# Nanobody mutations against a Clostridium helix-turn-helix protein

The target is a helix-turn-helix type 11 domain-containing protein from Clostridium.

Target sequence: MVYINSRCKKILEMLLNAEYYTSLKQITEELGVSKRSIYYDICKLNEWLTYYNVSELEIIRGKGIIISKKDKQKINMIVY

Starting nanobody, numbered sequentially: EVQLVESGGGLVQAGGSLRLSCVASGIILGNGLRAWYRQPPGNERDWVATIFQGDEDEADSVKGRFTVSRDNAKNTLYLQMNSLEPEDTATYYCWDYRNNIWGQGTLVTVSS

Co-folded model of the target and the binder:
Amino acid sequence: MVYINSRCKKILEMLLNAEYYTSLKQITEELGVSKRSIYYDICKLNEWLTYYNVSELEIIRGKGIIISKKDKQKINMIVY
Amino acid sequence: EVQLVESGGGLVQAGGSLRLSCVASGIILGNGLRAWYRQPPGNERDWVATIFQGDEDEADSVKGRFTVSRDNAKNTLYLQMNSLEPEDTATYYCWDYRNNIWGQGTLVTVSS
Repeated sequence: MVYINSRCKKILEMLLNAEYYTSLKQITEELGVSKRSIYYDICKLNEWLTYYNVSELEIIRGKGIIISKKDKQKINMIVY
Repeated sequence: EVQLVESGGGLVQAGGSLRLSCVASGIILGNGLRAWYRQPPGNERDWVATIFQGDEDEADSVKGRFTVSRDNAKNTLYLQMNSLEPEDTATYYCWDYRNNIWGQGTLVTVSS
């Protein structure tokens, strides 16, 4: 069984609720952690997403992370 | 077999520059999480810089002087070191998160 910790869940919730790119700065400020910590969290999330056949999160230079509507739908089905 | 091999170390005068390379074999590095660490003589291994996908982060002590980069066509991670100081003297290691493997290291000696 693949699981994600509470910080990863918080990041995922931020991304699911966003209508535009979420910058790493927004995530670090919200969680009170370093960018380097967020890299590890994204790696863990990507292991989880891959297990459920969802596209990996990608950090776009100068913008951040966005989850497509299609992938949001897939993720919501996993949670329920 | 998965291996990381560092090169480019040597003796350099303070203020000088070096470019370290880390060539991977047995894996494709891609956009995964990779880092440079260094171990000064008689000390613990310290984080230097990390690259992940389209983003990078460096330790405060090297920010503005060191730049991490990658060339996916050559399956190689780089560390460009400018304005070197004697305190930068160390064995430099590259590290791959996914496989949790380290290279053998390359020695950098900065003299005054």

All structures and effects on binding described here are computational predictions, not measurements.

## Trial 1: L33I

Binder L33, in CDR1, rests against the target's helical residues Y39, Y40 and C43. L33I pushes predicted binding upward and is carried into the working design. Isoleucine touches the same residues, and binder D55 gains contact with target I59. Branching nearer the backbone may fit this largely nonpolar surface more snugly.

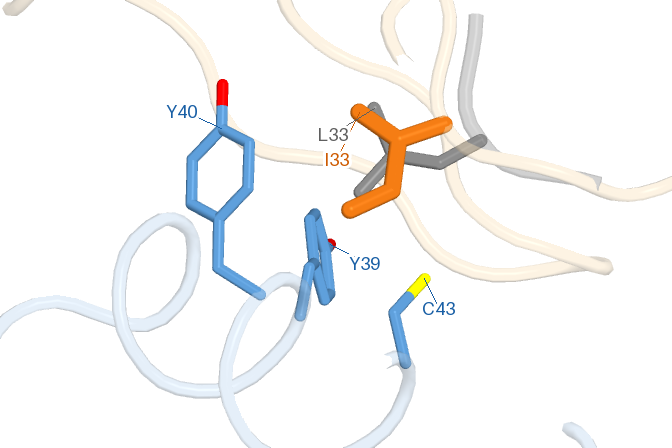
L33I beside target Y39, Y40 and C43, with the old side chain gray, the new one orange and target residues blue. Each close-up shows one of several predicted models, with close polar atoms joined by dashes; only those that persist from model to model count as bonds in the text.

## Trial 2: G54S

Binder G54, in CDR2, only grazes R61 in a target loop. The predicted interface with G54S is better than that of the working design, so the mutation is kept. Serine lies against R61 and hydrogen-bonds to the backbone of target I59 and R61, while binder D55 picks up contact with target K35. A side chain here probably helps seat CDR2 against the loop.

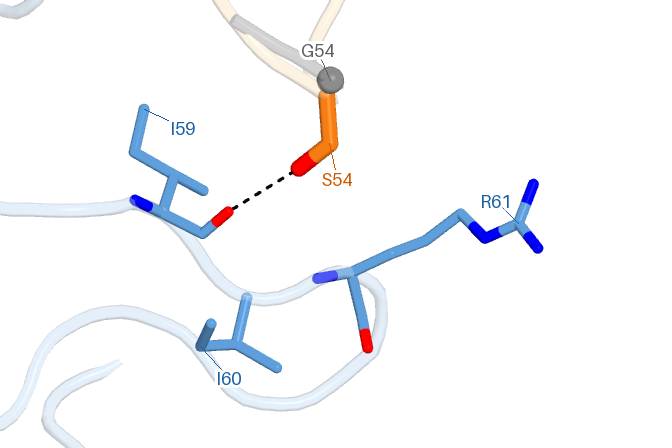
G54S with target I59, I60 and R61.

## Trial 3: F52L

Binder F52, in CDR2, contacts target Y39, I42 and C43 in the helix and I59 in the loop. Compared with the working design, F52L is predicted to be worse and is dropped. Leucine misses C43. Binder S54 loses its hydrogen bonds to the target backbone and binder Y97 loses C43, although binder D55 adds a backbone hydrogen bond to Y39. Leucine probably fills this site less completely than a flat ring.

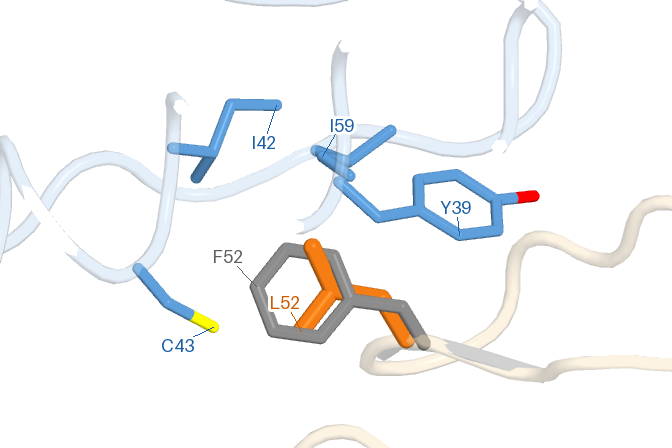
F52L with target Y39, I42, C43 and I59.

## Trial 4: T50F

Binder T50, in CDR2, touches target R36 and Y39. T50F leaves predicted binding about level, and threonine stays. Phenylalanine additionally reaches target Y40, but binder D57 loses its hydrogen bond to the R36 backbone. The gain and loss may cancel.

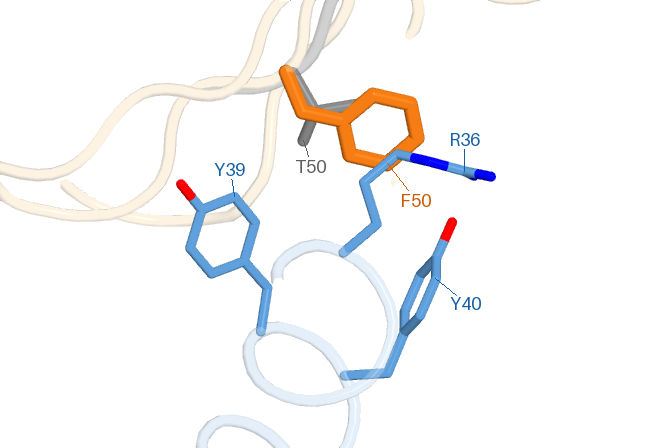
T50F with target R36, Y39 and Y40.

## Trial 5: F52I

Binder F52 bridges the target helix and loop residue I59. The modelled interface with F52I is far worse than that of the working design, and the mutation is rejected. No reliable binding pose emerges. Isoleucine is hydrophobic, but its short, branched shape may be unable to span the site.

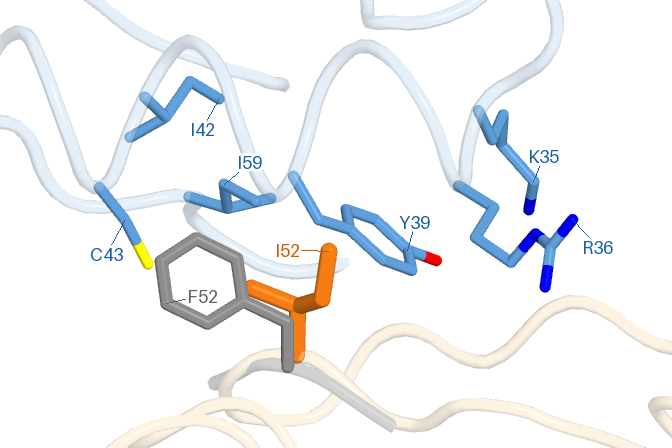
F52I laid onto the earlier design's pose, with target K35, R36, Y39, I42, C43 and I59.

## Trial 6: F52S

The ring of binder F52 sits among target Y39, I42, C43 and I59. Against the working design, F52S is predicted to be far worse and is discarded. The nanobody cannot be placed with confidence. A small, polar serine would presumably leave this hydrophobic site mostly empty.

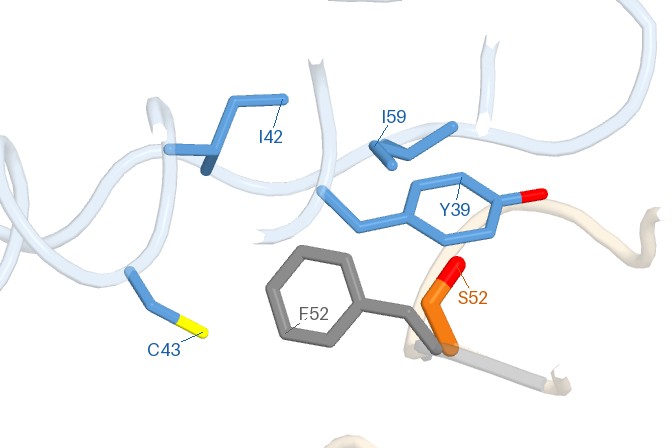
F52S laid onto the earlier design's pose, with target Y39, I42, C43 and I59.

## Trial 7: F52N

Binder F52 offers a nonpolar surface to target I42, I59 and their neighbors. F52N drives predicted binding sharply downward and is not kept. The complex has no dependable arrangement. Asparagine's amide is planar, but probably too small and polar to replace the ring.

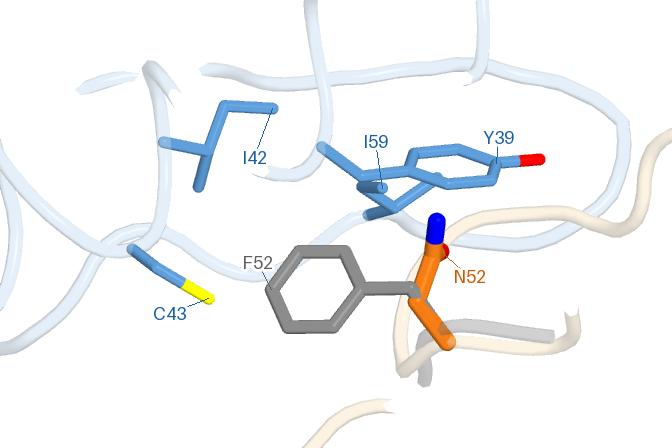
F52N laid onto the earlier design's pose, with target Y39, I42, C43 and I59.

## Trial 8: F52Y

Binder F52 meets target Y39, I42, C43 and I59 through its ring. The predicted interface with F52Y roughly equals that of the working design, which retains phenylalanine. Tyrosine preserves these contacts and adds a hydrogen bond to target N46. The ring seems to matter most, and the new bond may only repay the cost of removing water from the hydroxyl.

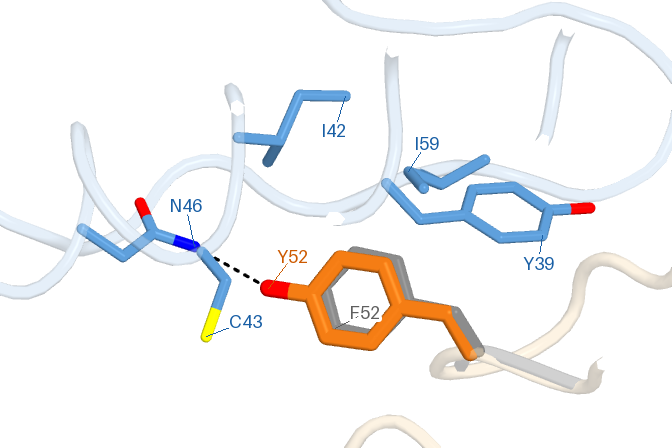
F52Y with target Y39, I42, C43, N46 and I59.

## Trial 9: Y97W

Binder Y97, in CDR3, lies against target Y40 and C43. Relative to the working design, Y97W is predicted to be worse and is set aside. Tryptophan keeps both partners, but binder D55 loses contact with target K35, and binder D57 with target R36. The larger ring may shift the nanobody enough to loosen CDR2.

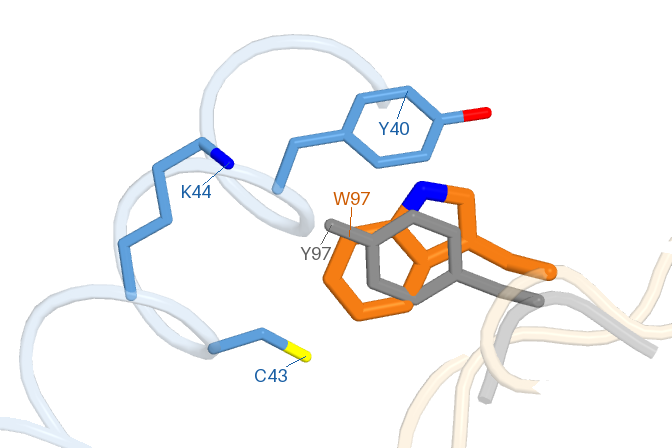
Y97W with target Y40, C43 and K44.

## Trial 10: S54I

Binder S54 touches target R61 and hydrogen-bonds to the backbone of I59 and R61. S54I hardly moves predicted binding, so serine remains. Isoleucine trades the hydrogen bonds for close contact with both residues, while binder D55 loses contact with target K35. Nonpolar contact apparently can substitute for these bonds.

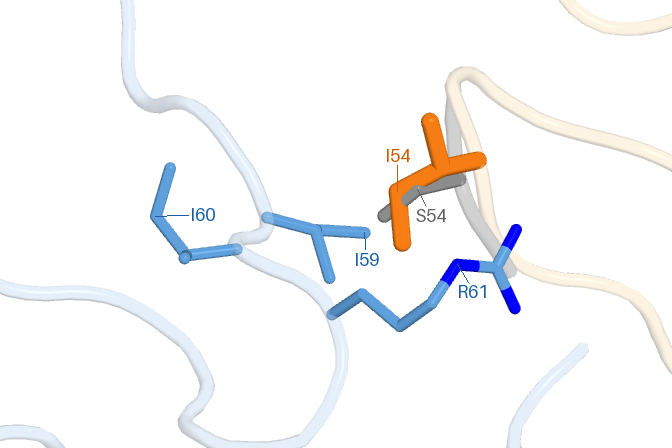
S54I with target I59, I60 and R61.

## Trial 11: D57Y

Binder D57, in CDR2, contacts target K35, R36 and Y39 and hydrogen-bonds to the R36 backbone. The computed interface with D57Y is far worse than that of the working design, and aspartate stays. No trustworthy pose is found. Tyrosine removes a negative charge beside two basic residues and may also crowd them.

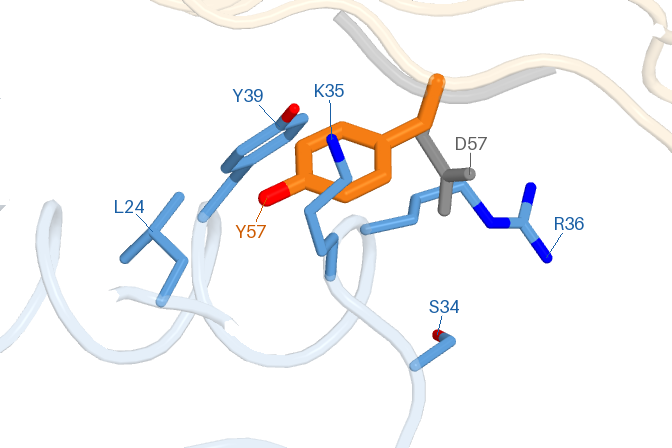
D57Y laid onto the earlier design's pose, with target L24, S34, K35, R36 and Y39.

## Trial 12: W95F

Binder W95, in CDR3, leans on target Y40. Compared with the working design, W95F is predicted to be far worse and is rejected. Phenylalanine makes no consistent target contact. Binder S54 also loses its hydrogen bond to target R61, while binder D57 and Y97 lose contact with target R36 and C43, respectively. Tryptophan's longer reach probably steadies the wider interface.

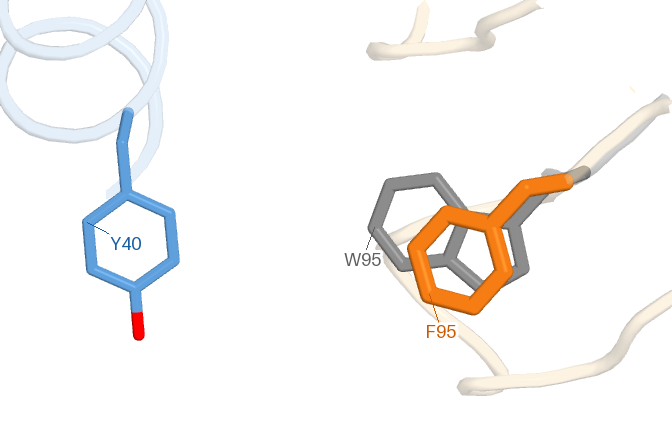
W95F with target Y40.

## Trial 13: Y97T

Binder Y97 covers target Y40 and C43. Y97T lowers predicted binding steeply and is dropped. The nanobody's position becomes uncertain. Threonine is probably too short to cover the helix as tyrosine does.

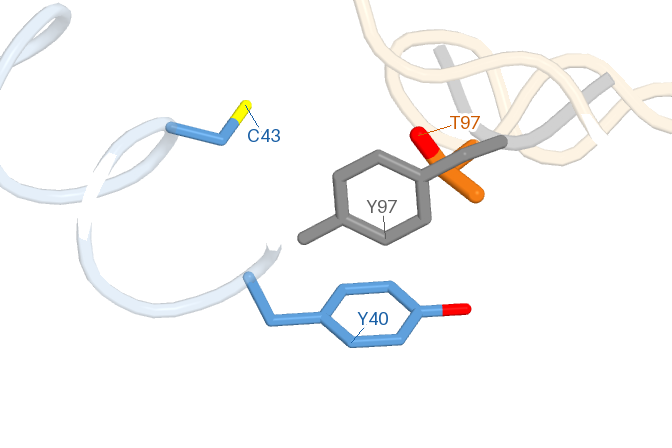
Y97T with target Y40 and C43.

## Trial 14: I33N

Binder I33 nestles against target Y39, Y40 and C43. The predicted interface with I33N is far worse than that of the working design, so isoleucine stays. No convincing pose results. Although similar in size, asparagine would bring a polar amide onto a surface that seems to prefer hydrocarbon.

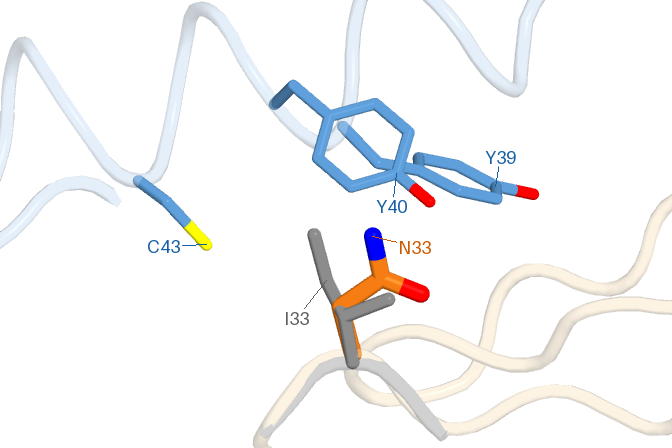
I33N laid onto the earlier design's pose, with target Y39, Y40 and C43.

## Trial 15: F52M

Binder F52 occupies the space bordered by target Y39, I42, C43 and I59. Against the working design, F52M is predicted to be far worse and is discarded. The binding geometry is unresolved. Methionine is long and hydrophobic but flexible, which suggests that this site depends on a rigid aromatic shape.

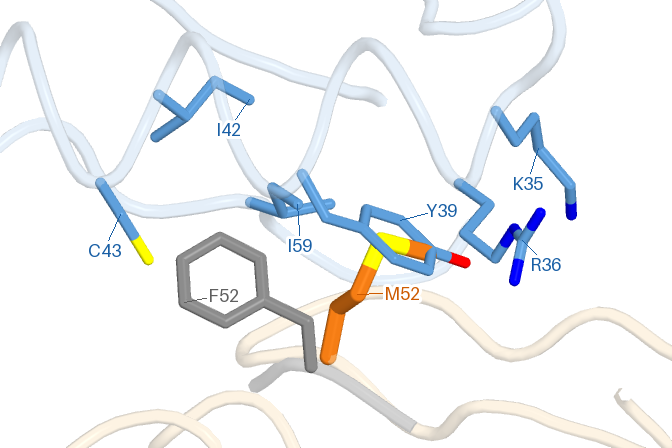
F52M laid onto the earlier design's pose, with target K35, R36, Y39, I42, C43 and I59.

## Trial 16: S54E

Binder S54 bonds to the target loop's backbone at I59 and R61. S54E sends predicted binding far downward and is not adopted. Glutamate only brushes R61 despite their opposite charges, and binder F52, D55 and D57 lose contact with target C43, K35 and Y39, respectively. A long, charged side chain may sit poorly against a backbone that accommodates neutral serine or isoleucine.

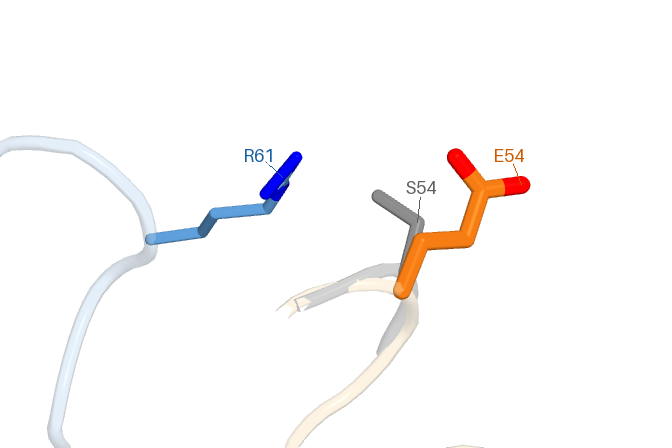
S54E with target R61, the old binder laid onto the new pose.

## Trial 17: Y97V

Binder Y97 spans target Y40 and C43. The modelled interface with Y97V is far worse than that of the working design, and tyrosine is retained. Valine touches Y40 but misses C43, and binder W95 loses Y40. As with threonine, the side chain appears too short, and tyrosine may also help position W95.

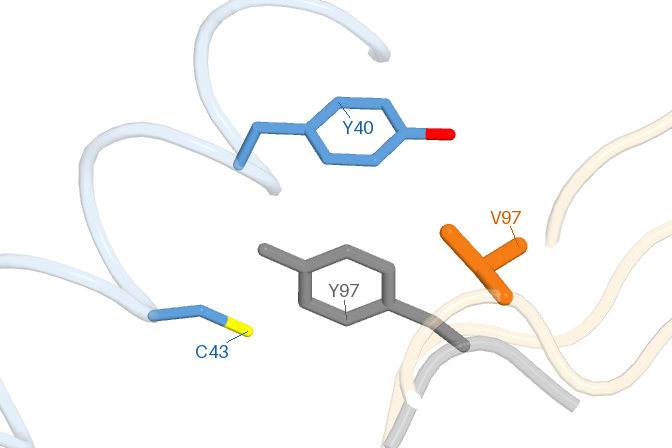
Y97V with target Y40 and C43.

## Trial 18: D57N

Binder D57 sits against target K35, R36 and Y39, bonded to the R36 backbone. Relative to the working design, D57N is predicted to be far worse and is rejected. No pose can be assigned reliably. Because asparagine nearly matches aspartate in size, the likely cause is loss of the carboxylate's charge or hydrogen-bonding pattern.

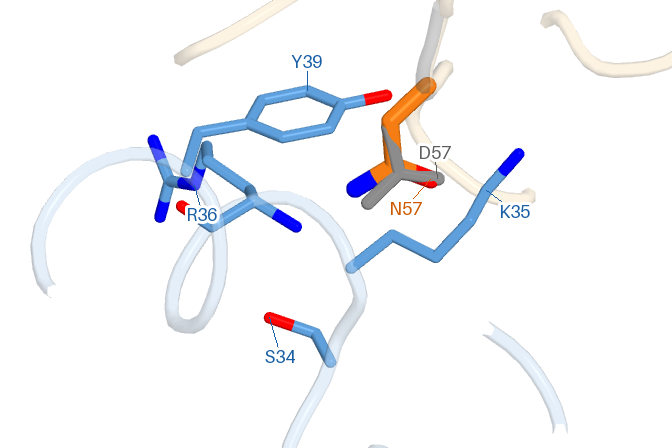
D57N laid onto the earlier design's pose, with target S34, K35, R36 and Y39.

## Final design

The best design carries L33I and G54S. It has a confidently modelled interface and is predicted to bind far better than the starting nanobody.

Final sequence: EVQLVESGGGLVQAGGSLRLSCVASGIILGNGIRAWYRQPPGNERDWVATIFQSDEDEADSVKGRFTVSRDNAKNTLYLQMNSLEPEDTATYYCWDYRNNIWGQGTLVTVSS

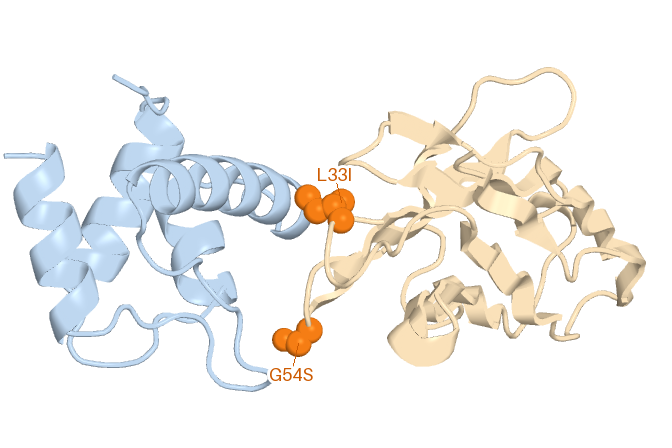
The final complex, with the target pale blue, the binder pale orange and side chains that differ from the start as orange spheres.

## What the target wants from a binder

The predictions favor hydrophobic coverage of the target helix around Y39, Y40 and C43. Binder position 52 calls for phenylalanine or tyrosine, reaching across to target I59. Isoleucine does best of those tried at binder position 33, tryptophan at 95 and tyrosine at 97. Extra bulk at binder position 50 brings no predicted gain.

Beside target K35 and R36, the predictions favor aspartate at binder position 57. Against the target loop, neutral serine or isoleucine suits binder position 54. The modelled interface also includes a salt bridge from binder D55 to target K35 and hydrogen bonds from binder Q53 to the backbone of target L57 and I59, although neither binder residue is varied.

On these predictions, the changes to avoid are nonaromatic residues at binder position 52, asparagine at 33, glutamate at 54, loss of the carboxylate at 57, a smaller ring at 95, and either short side chains or tryptophan at 97.